The target was a putative phage associated protein from Pseudomonadota: MIDGQPITLGGREFVAPPVPFSCMRRFADVFEGRATPTVEVMADIVFAALKRNYPDLDQKVFEDECLDVGNLNLAFRAVMQASSAREAAPSGEA

The starting antibody Fv, numbered sequentially along each chain, was: VH: EVQLVESGGGLVQPGGSLRLSCAASGFTISSYSIHWVRQAPGKGLEWIGEINPEYNYKNVHEKFKDRFTISVDKAKNSAYLQMNSLRAEDTAVYYCTREGEGFFYLFALDVWGQGTLVTVSS VL: DIQLTQSPSSLSASVGDRVTITCRASESPGKIILYFIQWYQQKPGKAPKLLIYAASNLQSGVPSRFSGSGSGTDFTLTISSLQPEDFATYYCQQLLFIGTFGQGTKLEIK

A model of the two together, with the target as the first chain:
Amino acid sequence: MIDGQPITLGGREFVAPPVPFSCMRRFADVFEGRATPTVEVMADIVFAALKRNYPDLDQKVFEDECLDVGNLNLAFRAVMQASSAREAAPSGEA
Amino acid sequence: EVQLVESGGGLVQPGGSLRLSCAASGFTISSYSIHWVRQAPGKGLEWIGEINPEYNYKNVHEKFKDRFTISVDKAKNSAYLQMNSLRAEDTAVYYCTREGEGFFYLFALDVWGQGTLVTVSS
Amino acid sequence: DIQLTQSPSSLSASVGDRVTITCRASESPGKIILYFIQWYQQKPGKAPKLLIYAASNLQSGVPSRFSGSGSGTDFTLTISSLQPEDFATYYCQQLLFIGTFGQGTKLEIK
Repeated sequence: MIDGQPITLGGREFVAPPVPFSCMRRFADVFEGRATPTVEVMADIVFAALKRNYPDLDQKVFEDECLDVGNLNLAFRAVMQASSAREAAPSGEA
Repeated sequence: EVQLVESGGGLVQPGGSLRLSCAASGFTISSYSIHWVRQAPGKGLEWIGEINPEYNYKNVHEKFKDRFTISVDKAKNSAYLQMNSLRAEDTAVYYCTREGEGFFYLFALDVWGQGTLVTVSS
Repeated sequence: DIQLTQSPSSLSASVGDRVTITCRASESPGKIILYFIQWYQQKPGKAPKLLIYAASNLQSGVPSRFSGSGSGTDFTLTISSLQPEDFATYYCQQLLFIGTFGQGTKLEIK
């Protein structure tokens, strides 16, 4: 299991790892700050990250049973936080 | 009416400890992300950390995580900031604040308490 | 960590003026942010008050003379016709990774 941010979604415990590179490429505009993610894009990013630690996770089941309007922002923040910790590691001791 | 009220501030000596309280009314505190933010006299706002017990989520800035702990008591509908090993630079007004509902208020701190003053001085 | 730098740090203006305040984010290595800038107003001795969330959305109860714009690393708060109650300090903020506030912009009466 890849290290990341713990979070409970829909009563299920997850460890949210960094997003995979394929996710960063697919949503480059979002990750490079050129576009605000829609709700659908936020959900896709969260799922792409969680799929790394939970390879049997089905996206429709996850979105129906674990994500909701109340937790999407926190789920997205957990994934972005996990991704930023690895991506933002200071190269120049910031 | 949705409201947050901080309490527990006061004068404390360097090296001391203090627990701040944040009482919520008009909403269930354990269902929201609750943040602590401080402001030193004449200075800007500084984020300390957050907690959301419903989703088992806590995030405290690295600067504070070894001295400050955030918690929630669901029965009292209150959040707490435990501050240990206090220093003069911790002198500030401390606010608790609520992150807005769901994705409609993404990352916005929509309800703030009045603040409670902590003074760390010999 | 992301730093938010506001410009100007202070300004003087008259009632009726159009005022623009900017917020610029430092880029982290990897460039993985910034979509969710909030703007807050704070008067002396009072808690901050949310004005704008997610760069451009006006909070309920905030006068329409306030507006926000921007994307990427550059964001702007505009007051179209300054009123006496608008003299305050303004902060930009992001909360995507860790919470970060800009250093503030003090708006004073000329």

All structures and binding effects described here were predicted by computation, and none is an experimental result.

The first design changed heavy asparagine 59 to tyrosine and light proline 29 to isoleucine. Heavy Asn59, in CDR-H2, had hydrogen bonded to target Gln81, while light Pro29, in CDR-L1, had grazed target Glu87. Binding was predicted to stay about the same, so the starting antibody remained the template, the best design so far and the base for further substitutions. The new complex was too uncertain for its contacts to be read.

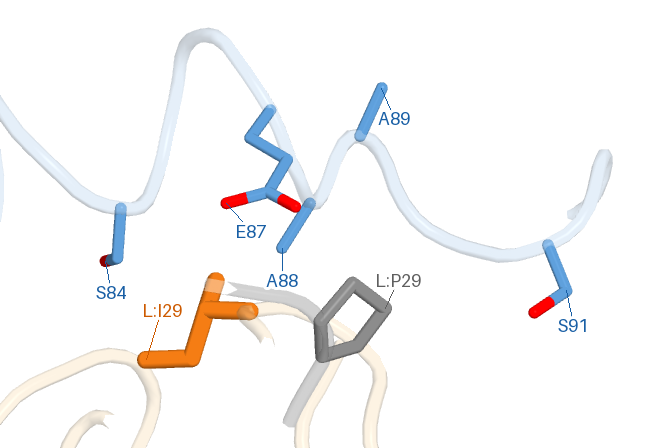
Light proline 29 to isoleucine near target Ser84 and Glu87, with the old side chain gray, the new one orange and target residues blue. Each close-up shows one of several predicted models, with close polar atoms joined by dashes; the discussion ignores those that don't recur across predictions.

Next came heavy asparagine 52 to threonine and light serine 28 to threonine. Heavy Asn52 had rested against target Leu74, and light Ser28 had no lasting contact. The pair was predicted to diminish binding and was dropped. A branched side chain may fit poorly beside Leu74, but without a reliable pose this remained a guess.

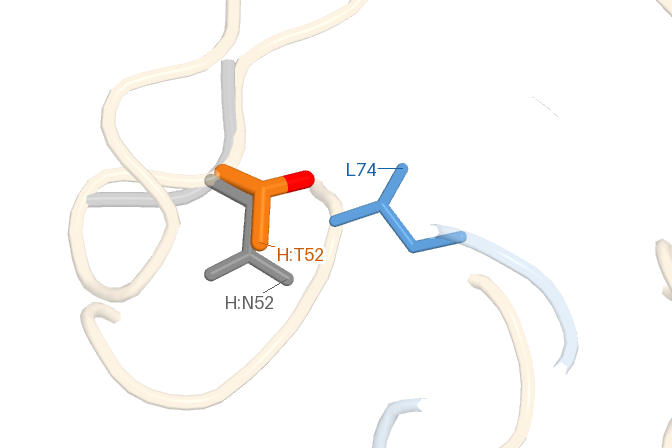
Heavy asparagine 52 to threonine, with target Leu74.

The third design changed light isoleucine 32 and light tyrosine 35 to methionine. In CDR-L1, Ile32 had packed against target Met24, Phe31 and Glu87, and Tyr35 against target Val30, Gly33 and Pro37. Predicted binding hardly moved, and the template stood. Light Met32 only brushed target Ser84, and light Met35 found no stable partner. The contacts did not explain why losing this packing cost so little.

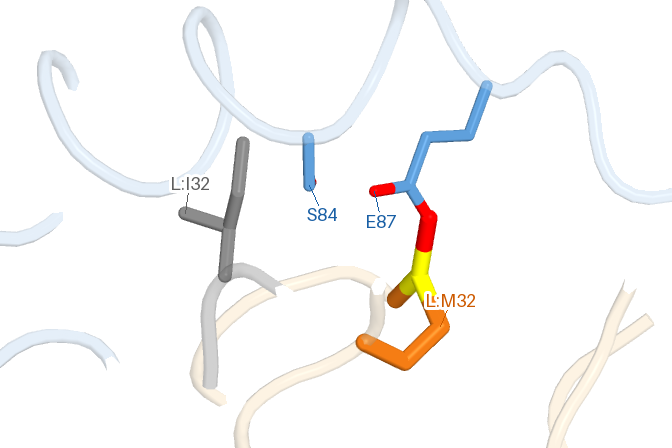
Light isoleucine 32 to methionine near target Ser84 and Glu87, with the old binder overlaid on the new pose.

Light lysine 31 to serine was then paired with light tyrosine 35 to phenylalanine. Lys31 had skimmed target Phe31 and Glu32, while Tyr35 lay against target Val30, Gly33 and Pro37. The substitutions were predicted to leave binding essentially unchanged and were not kept. Light Ser31 stayed peripheral, and light Phe35 packed against target Thr36 and Pro37, suggesting that the ring could occupy this loop without a hydroxyl.

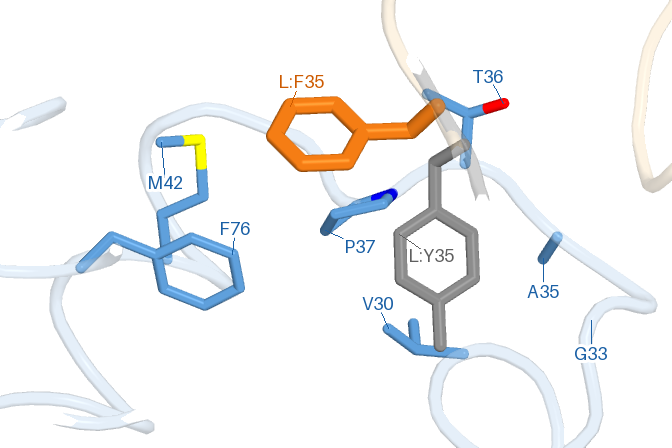
Light tyrosine 35 to phenylalanine among target Val30, Gly33, Thr36 and Pro37.

The fifth design combined light leucine 34 to glutamine with light leucine 96 to proline. Leu34 had just reached target Gly33, and Leu96, in CDR-L3, had covered target Phe76 and Met80. No real change in binding was predicted, so the template was retained. Light Gln34 remained marginal. Light Pro96 packed against target Arg77 and hydrogen bonded through its backbone to target Gln81, perhaps offsetting the lost hydrophobic contacts.

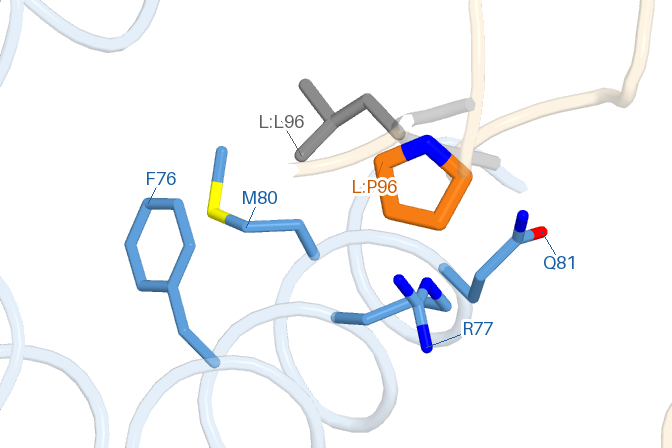
Light leucine 96 to proline beside target Phe76, Arg77, Met80 and Gln81.

Light isoleucine 33 to valine came with light tyrosine 35 to isoleucine. Ile33 had formed backbone hydrogen bonds with target Phe31 and Gly33, and Tyr35 had its packing against target Val30, Gly33 and Pro37. This design was predicted to bind much like the template and was set aside. Light Val33 kept the bond to target Phe31, while light Ile35 made no steady contact. At this stage, position 35 apparently contributed little.

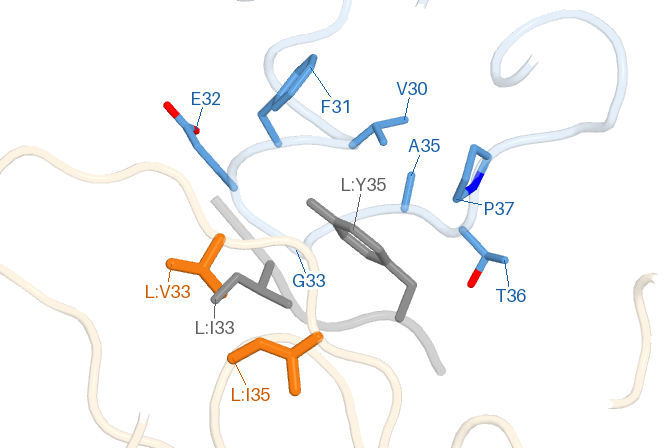
Light isoleucine 33 to valine and tyrosine 35 to isoleucine along target Val30 to Pro37.

The seventh design changed light glycine 30 to phenylalanine and light isoleucine 98 to glycine. Gly30 had barely reached target Glu87, and Ile98, in CDR-L3, had no regular partner. Together they were predicted to boost binding greatly, and this design became the template. Light Phe30 packed against target Met24, Phe31 and Ser83, while light Gly98 grazed target Gln81. Light Lys31 gained a backbone hydrogen bond with target Phe31, and light Ile32 reached target Val30, although light Gly72 lost its bond to target Gly33. Covering a largely hydrophobic patch with a ring was a plausible cause, but the two substitutions were not tested separately.

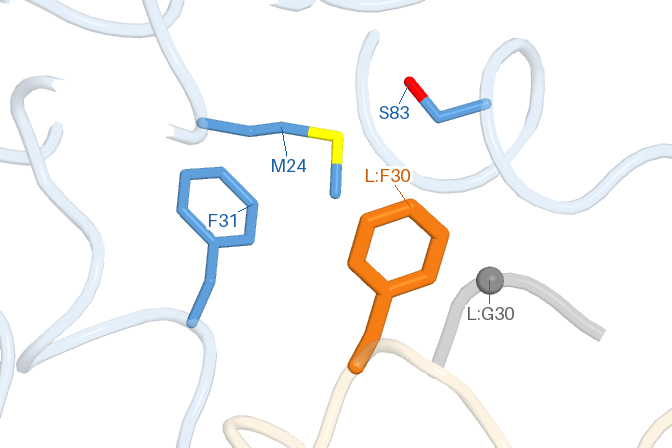
Light glycine 30 to phenylalanine with target Met24, Phe31 and Ser83, the old binder overlaid on the new pose.

Light lysine 31 to phenylalanine and light tyrosine 35 to glycine followed. In this template, Lys31 had bonded to the backbone of target Phe31 and packed against target Glu32. Tyr35 had lain along target Gly33, Ala35, Thr36 and Pro37, hydrogen bonding to the backbone of the first two. These substitutions were predicted to diminish binding and were discarded. Light Phe31 kept the packing but lost the backbone bond, light Gly35 had no steady contact, and heavy Asn59 let go of target Gln81. Removing a now well-seated ring, or a positive charge near target Glu32, may have been responsible.

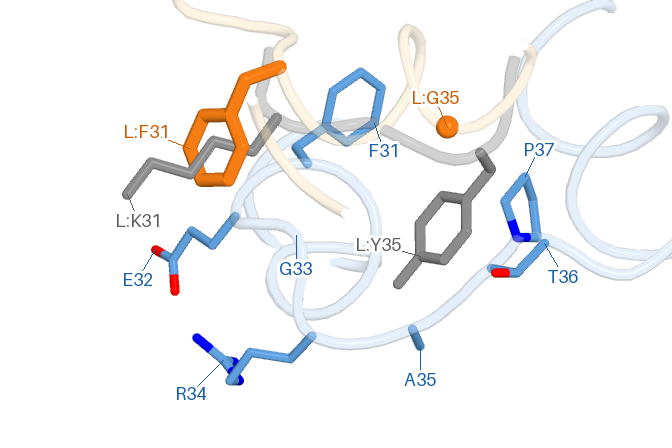
Light tyrosine 35 to glycine and lysine 31 to phenylalanine along target Phe31 to Pro37.

The ninth design introduced light proline 29 to arginine and light leucine 34 to lysine. Both old residues had been marginal, Pro29 near target Phe31 and Leu34 near target Gly33. The pair was predicted to boost binding, making this the new template. Light Lys34 packed against target Gly33 and hydrogen bonded to its backbone, while light Arg29 brushed target Phe31 and Glu32. Lysine's long reach and amino group probably suited the exposed loop backbone, though arginine's charge near an acidic residue might also have helped.

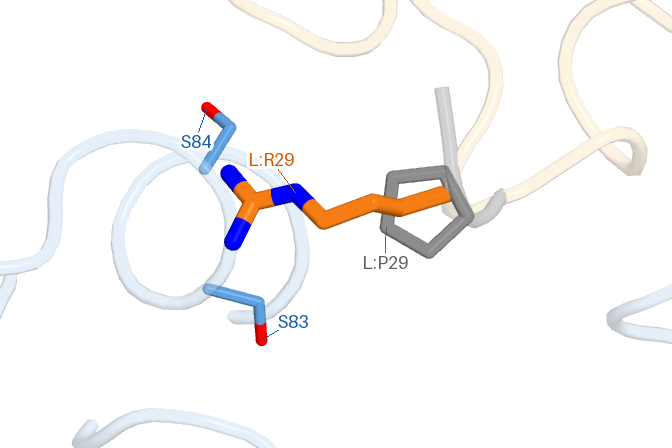
Light proline 29 to arginine, with target Ser83 and Ser84.

Heavy tyrosine 55 to aspartate was tried with heavy tyrosine 105 to isoleucine. Tyr55, in CDR-H2, had shared a backbone hydrogen bond with target Thr8 and packed against target Thr8, Asn71 and Leu74. Tyr105, in CDR-H3, had only skimmed target Asn73. The design was predicted to diminish binding sharply and was abandoned. Heavy Ile105 stayed marginal, but heavy Asp55 lost the backbone bond and the Asn71 contact. The pose shifted, heavy Tyr57 left target Gln5, Ile7 and Ala78, and heavy Glu54 came close to the similarly charged target Asp68. A small acid probably could not hold CDR-H2 against the target's strand as the ring had.

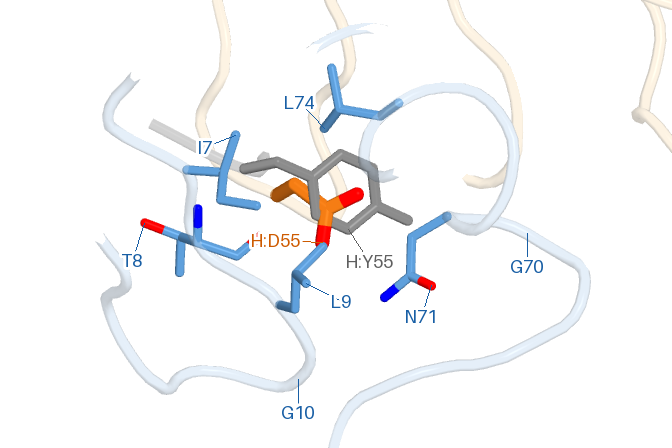
Heavy tyrosine 55 to aspartate among target Ile7, Thr8, Asn71 and Leu74.

The eleventh design combined light tyrosine 35 to phenylalanine with light alanine 55 to leucine. Tyr35 had packed along the target loop from Gly33 to Pro37 and hydrogen bonded to its backbone, whereas Ala55, in CDR-L2, had no steady contact. The substitutions were predicted to boost binding, and both entered the template. Light Phe35 kept the packing without the hydrogen bonds, and light Leu55 made no lasting contact. Elsewhere, heavy Phe103 and Leu106 gained backbone hydrogen bonds to target Asn73 and Arg77 respectively, and light Phe30 reached target Met80. The benefit may have been indirect, through better seating of the loops. Since Phe35 had appeared in an earlier neutral design, either Leu55 or the changed surroundings probably mattered.

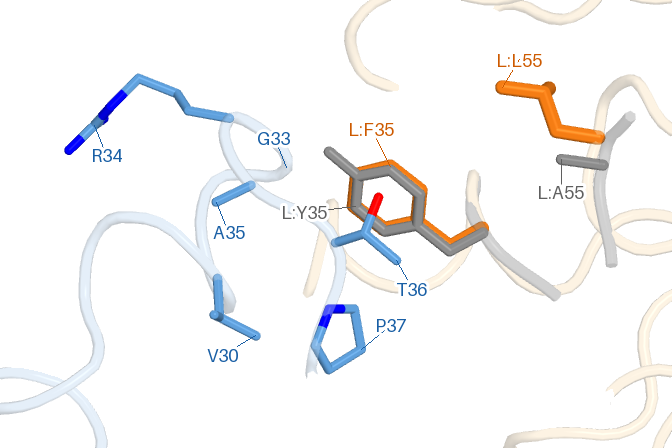
Light tyrosine 35 to phenylalanine and alanine 55 to leucine, with target Gly33, Ala35, Thr36 and Pro37.

In CDR-H3, heavy tyrosine 105 to leucine was paired with heavy leucine 106 to asparagine. Tyr105 had no persistent contact, while Leu106 had packed against target Asn73 and bonded through its backbone to target Arg77. Binding was predicted to hold level, and the template stayed. Both new residues merely grazed Asn73, and heavy Tyr55 gained packing against target Thr8. The Leu106 contacts therefore seemed dispensable or easily compensated.

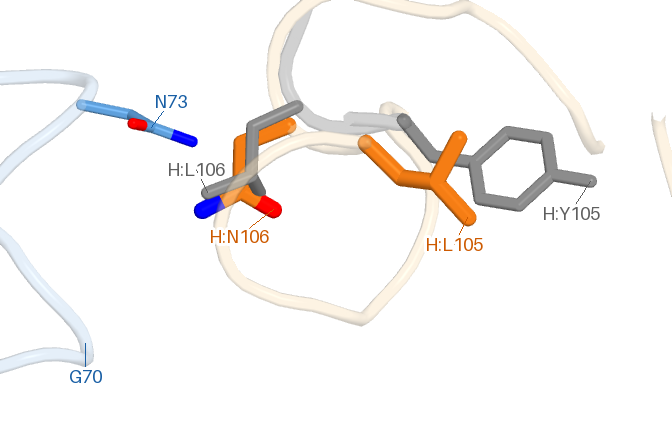
Heavy leucine 106 to asparagine and tyrosine 105 to leucine near target Gly70 and Asn73.

The next design changed light phenylalanine 30 to serine and light isoleucine 32 to valine. Phe30 had covered target Met24, Phe31, Met80 and Ser83. Ile32 had packed against target Val30, Phe31, Pro37 and Phe76, with a backbone hydrogen bond to Phe31. Shrinking both was predicted to diminish binding, and neither substitution was kept. Light Ser30 lost steady contact, and light Val32 only brushed target Val30, Phe31 and Met80. The smaller side chains probably left the hydrophobic patch underfilled.

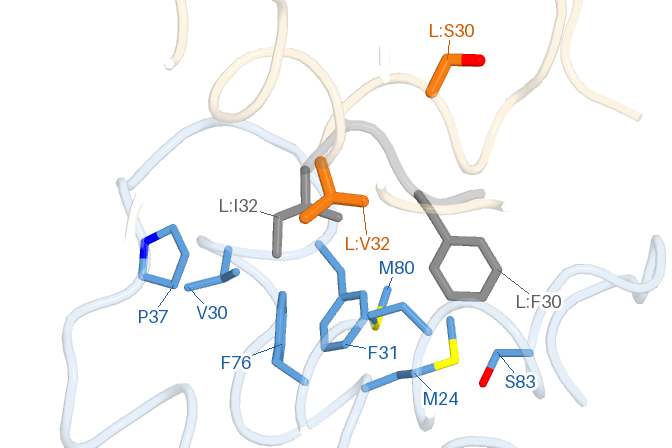
Light isoleucine 32 to valine and phenylalanine 30 to serine around target Met24, Val30, Phe31, Phe76 and Met80.

Heavy asparagine 56 to proline accompanied heavy phenylalanine 103 to tyrosine. Asn56 had skimmed target Pro6, Ile7 and Thr8, while Phe103 had packed against target Val39 and Asn73 and bonded to the latter through its backbone. The pair was predicted to diminish binding severely, leaving the template in place. Heavy Pro56 stayed peripheral, but heavy Tyr103 disengaged, as did heavy Leu106. The added hydroxyl may not have fitted near Val39, or proline may have strained CDR-H2.

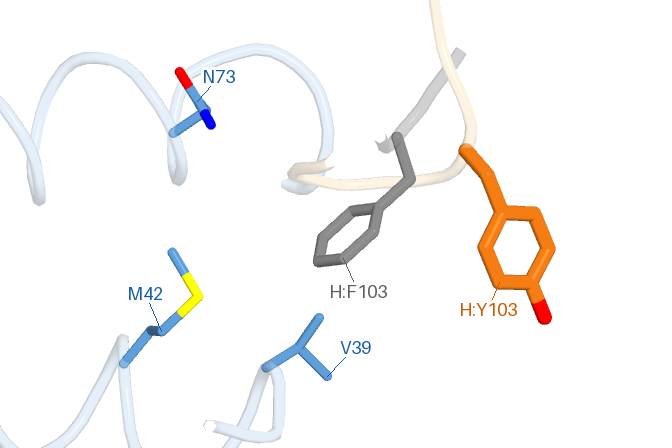
Heavy phenylalanine 103 to tyrosine near target Val39, Met42 and Asn73.

The fifteenth design changed heavy serine 33 to arginine and heavy tyrosine 55 to phenylalanine. Ser33, in CDR-H1, had grazed target Leu74 and Arg77. Tyr55 had packed against target Asn71 and Leu74 and bonded to the backbone of target Thr8. These substitutions were predicted to diminish binding greatly and were rejected. Heavy Phe55 preserved those contacts, whereas heavy Arg33 packed against Leu74 and placed its positive charge beside Arg77. Repulsion was the likelier explanation, though a role for the missing hydroxyl could not be excluded.

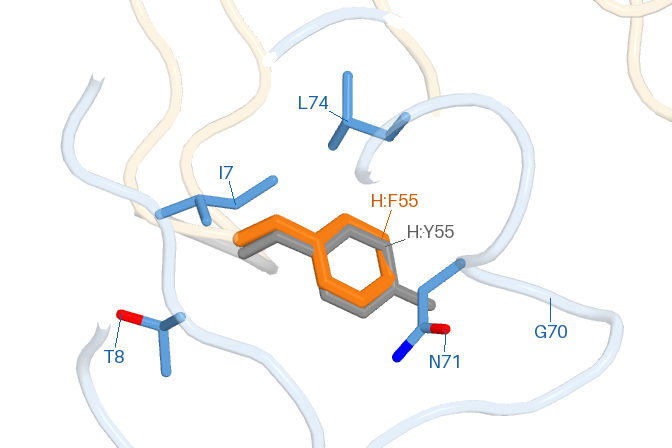
Heavy tyrosine 55 to phenylalanine among target Thr8, Asn71 and Leu74.

Heavy phenylalanine 107 to leucine was combined with light phenylalanine 36 to proline. Heavy Phe107 had lain against target Asn73 and Arg77, and light Phe36 against target Pro37 and Phe76. The design was predicted to diminish binding and was not carried forward. Heavy Leu107 kept only Asn73, light Pro36 had no stable partner, and heavy Phe103 and Leu106 lost their backbone bonds to the target. Both rings had probably supplied broad surfaces that the replacements could not match.

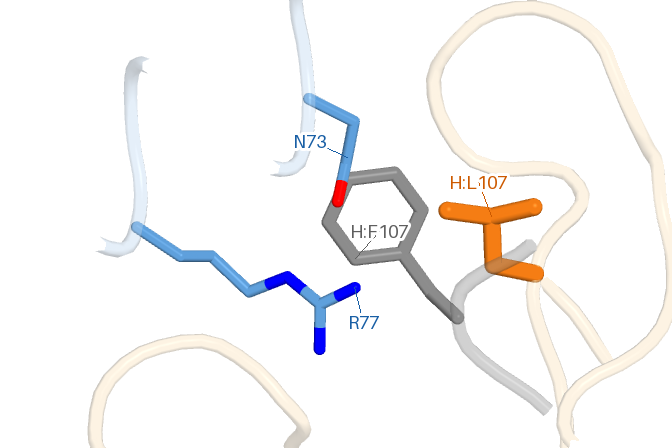
Heavy phenylalanine 107 to leucine beside target Asn73 and Arg77, with the old binder overlaid on the new pose.

The best design overall was the eleventh, predicted to bind far better than the starting antibody. Its substitutions were all in the light chain, giving Arg29, Phe30, Lys34, Phe35, Leu55 and Gly98. In its confidently modelled final complex, light Arg29 also formed a salt bridge with target Glu87.

Its sequence was: VH: EVQLVESGGGLVQPGGSLRLSCAASGFTISSYSIHWVRQAPGKGLEWIGEINPEYNYKNVHEKFKDRFTISVDKAKNSAYLQMNSLRAEDTAVYYCTREGEGFFYLFALDVWGQGTLVTVSS VL: DIQLTQSPSSLSASVGDRVTITCRASESRFKIIKFFIQWYQQKPGKAPKLLIYALSNLQSGVPSRFSGSGSGTDFTLTISSLQPEDFATYYCQQLLFGGTFGQGTKLEIK

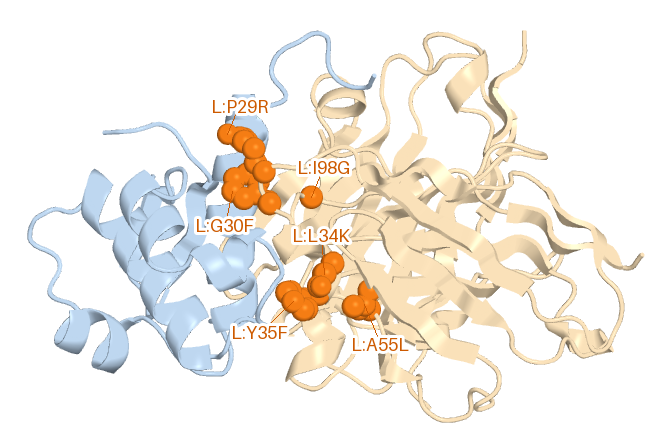
The final complex, with the target pale blue, the binder pale orange and side chains that differ from the start as orange spheres.

The predictions favored bulky hydrophobic side chains at light 30 and 32, covering the target patch around Met24, Val30, Phe31, Phe76 and Met80. They also favored rings at light 35 and 36 near target Pro37, and positive residues at light 29 and 34, within reach of target Glu87 and the Gly33 backbone. In the heavy chain, the preferred design kept Tyr55 and Tyr57 against the target's strand and Leu74, and Phe103 and Phe107 around target Asn73. Heavy Glu50 and Glu99, never varied, formed salt bridges with target Arg77. The changes to avoid appeared to be positive charge beside Arg77, an acid at heavy 55, shrinking the well-packed hydrophobic residues of CDR-L1, and proline at heavy 56 or tyrosine at heavy 103. Because substitutions always came in pairs, each of these position-level preferences remained an inference.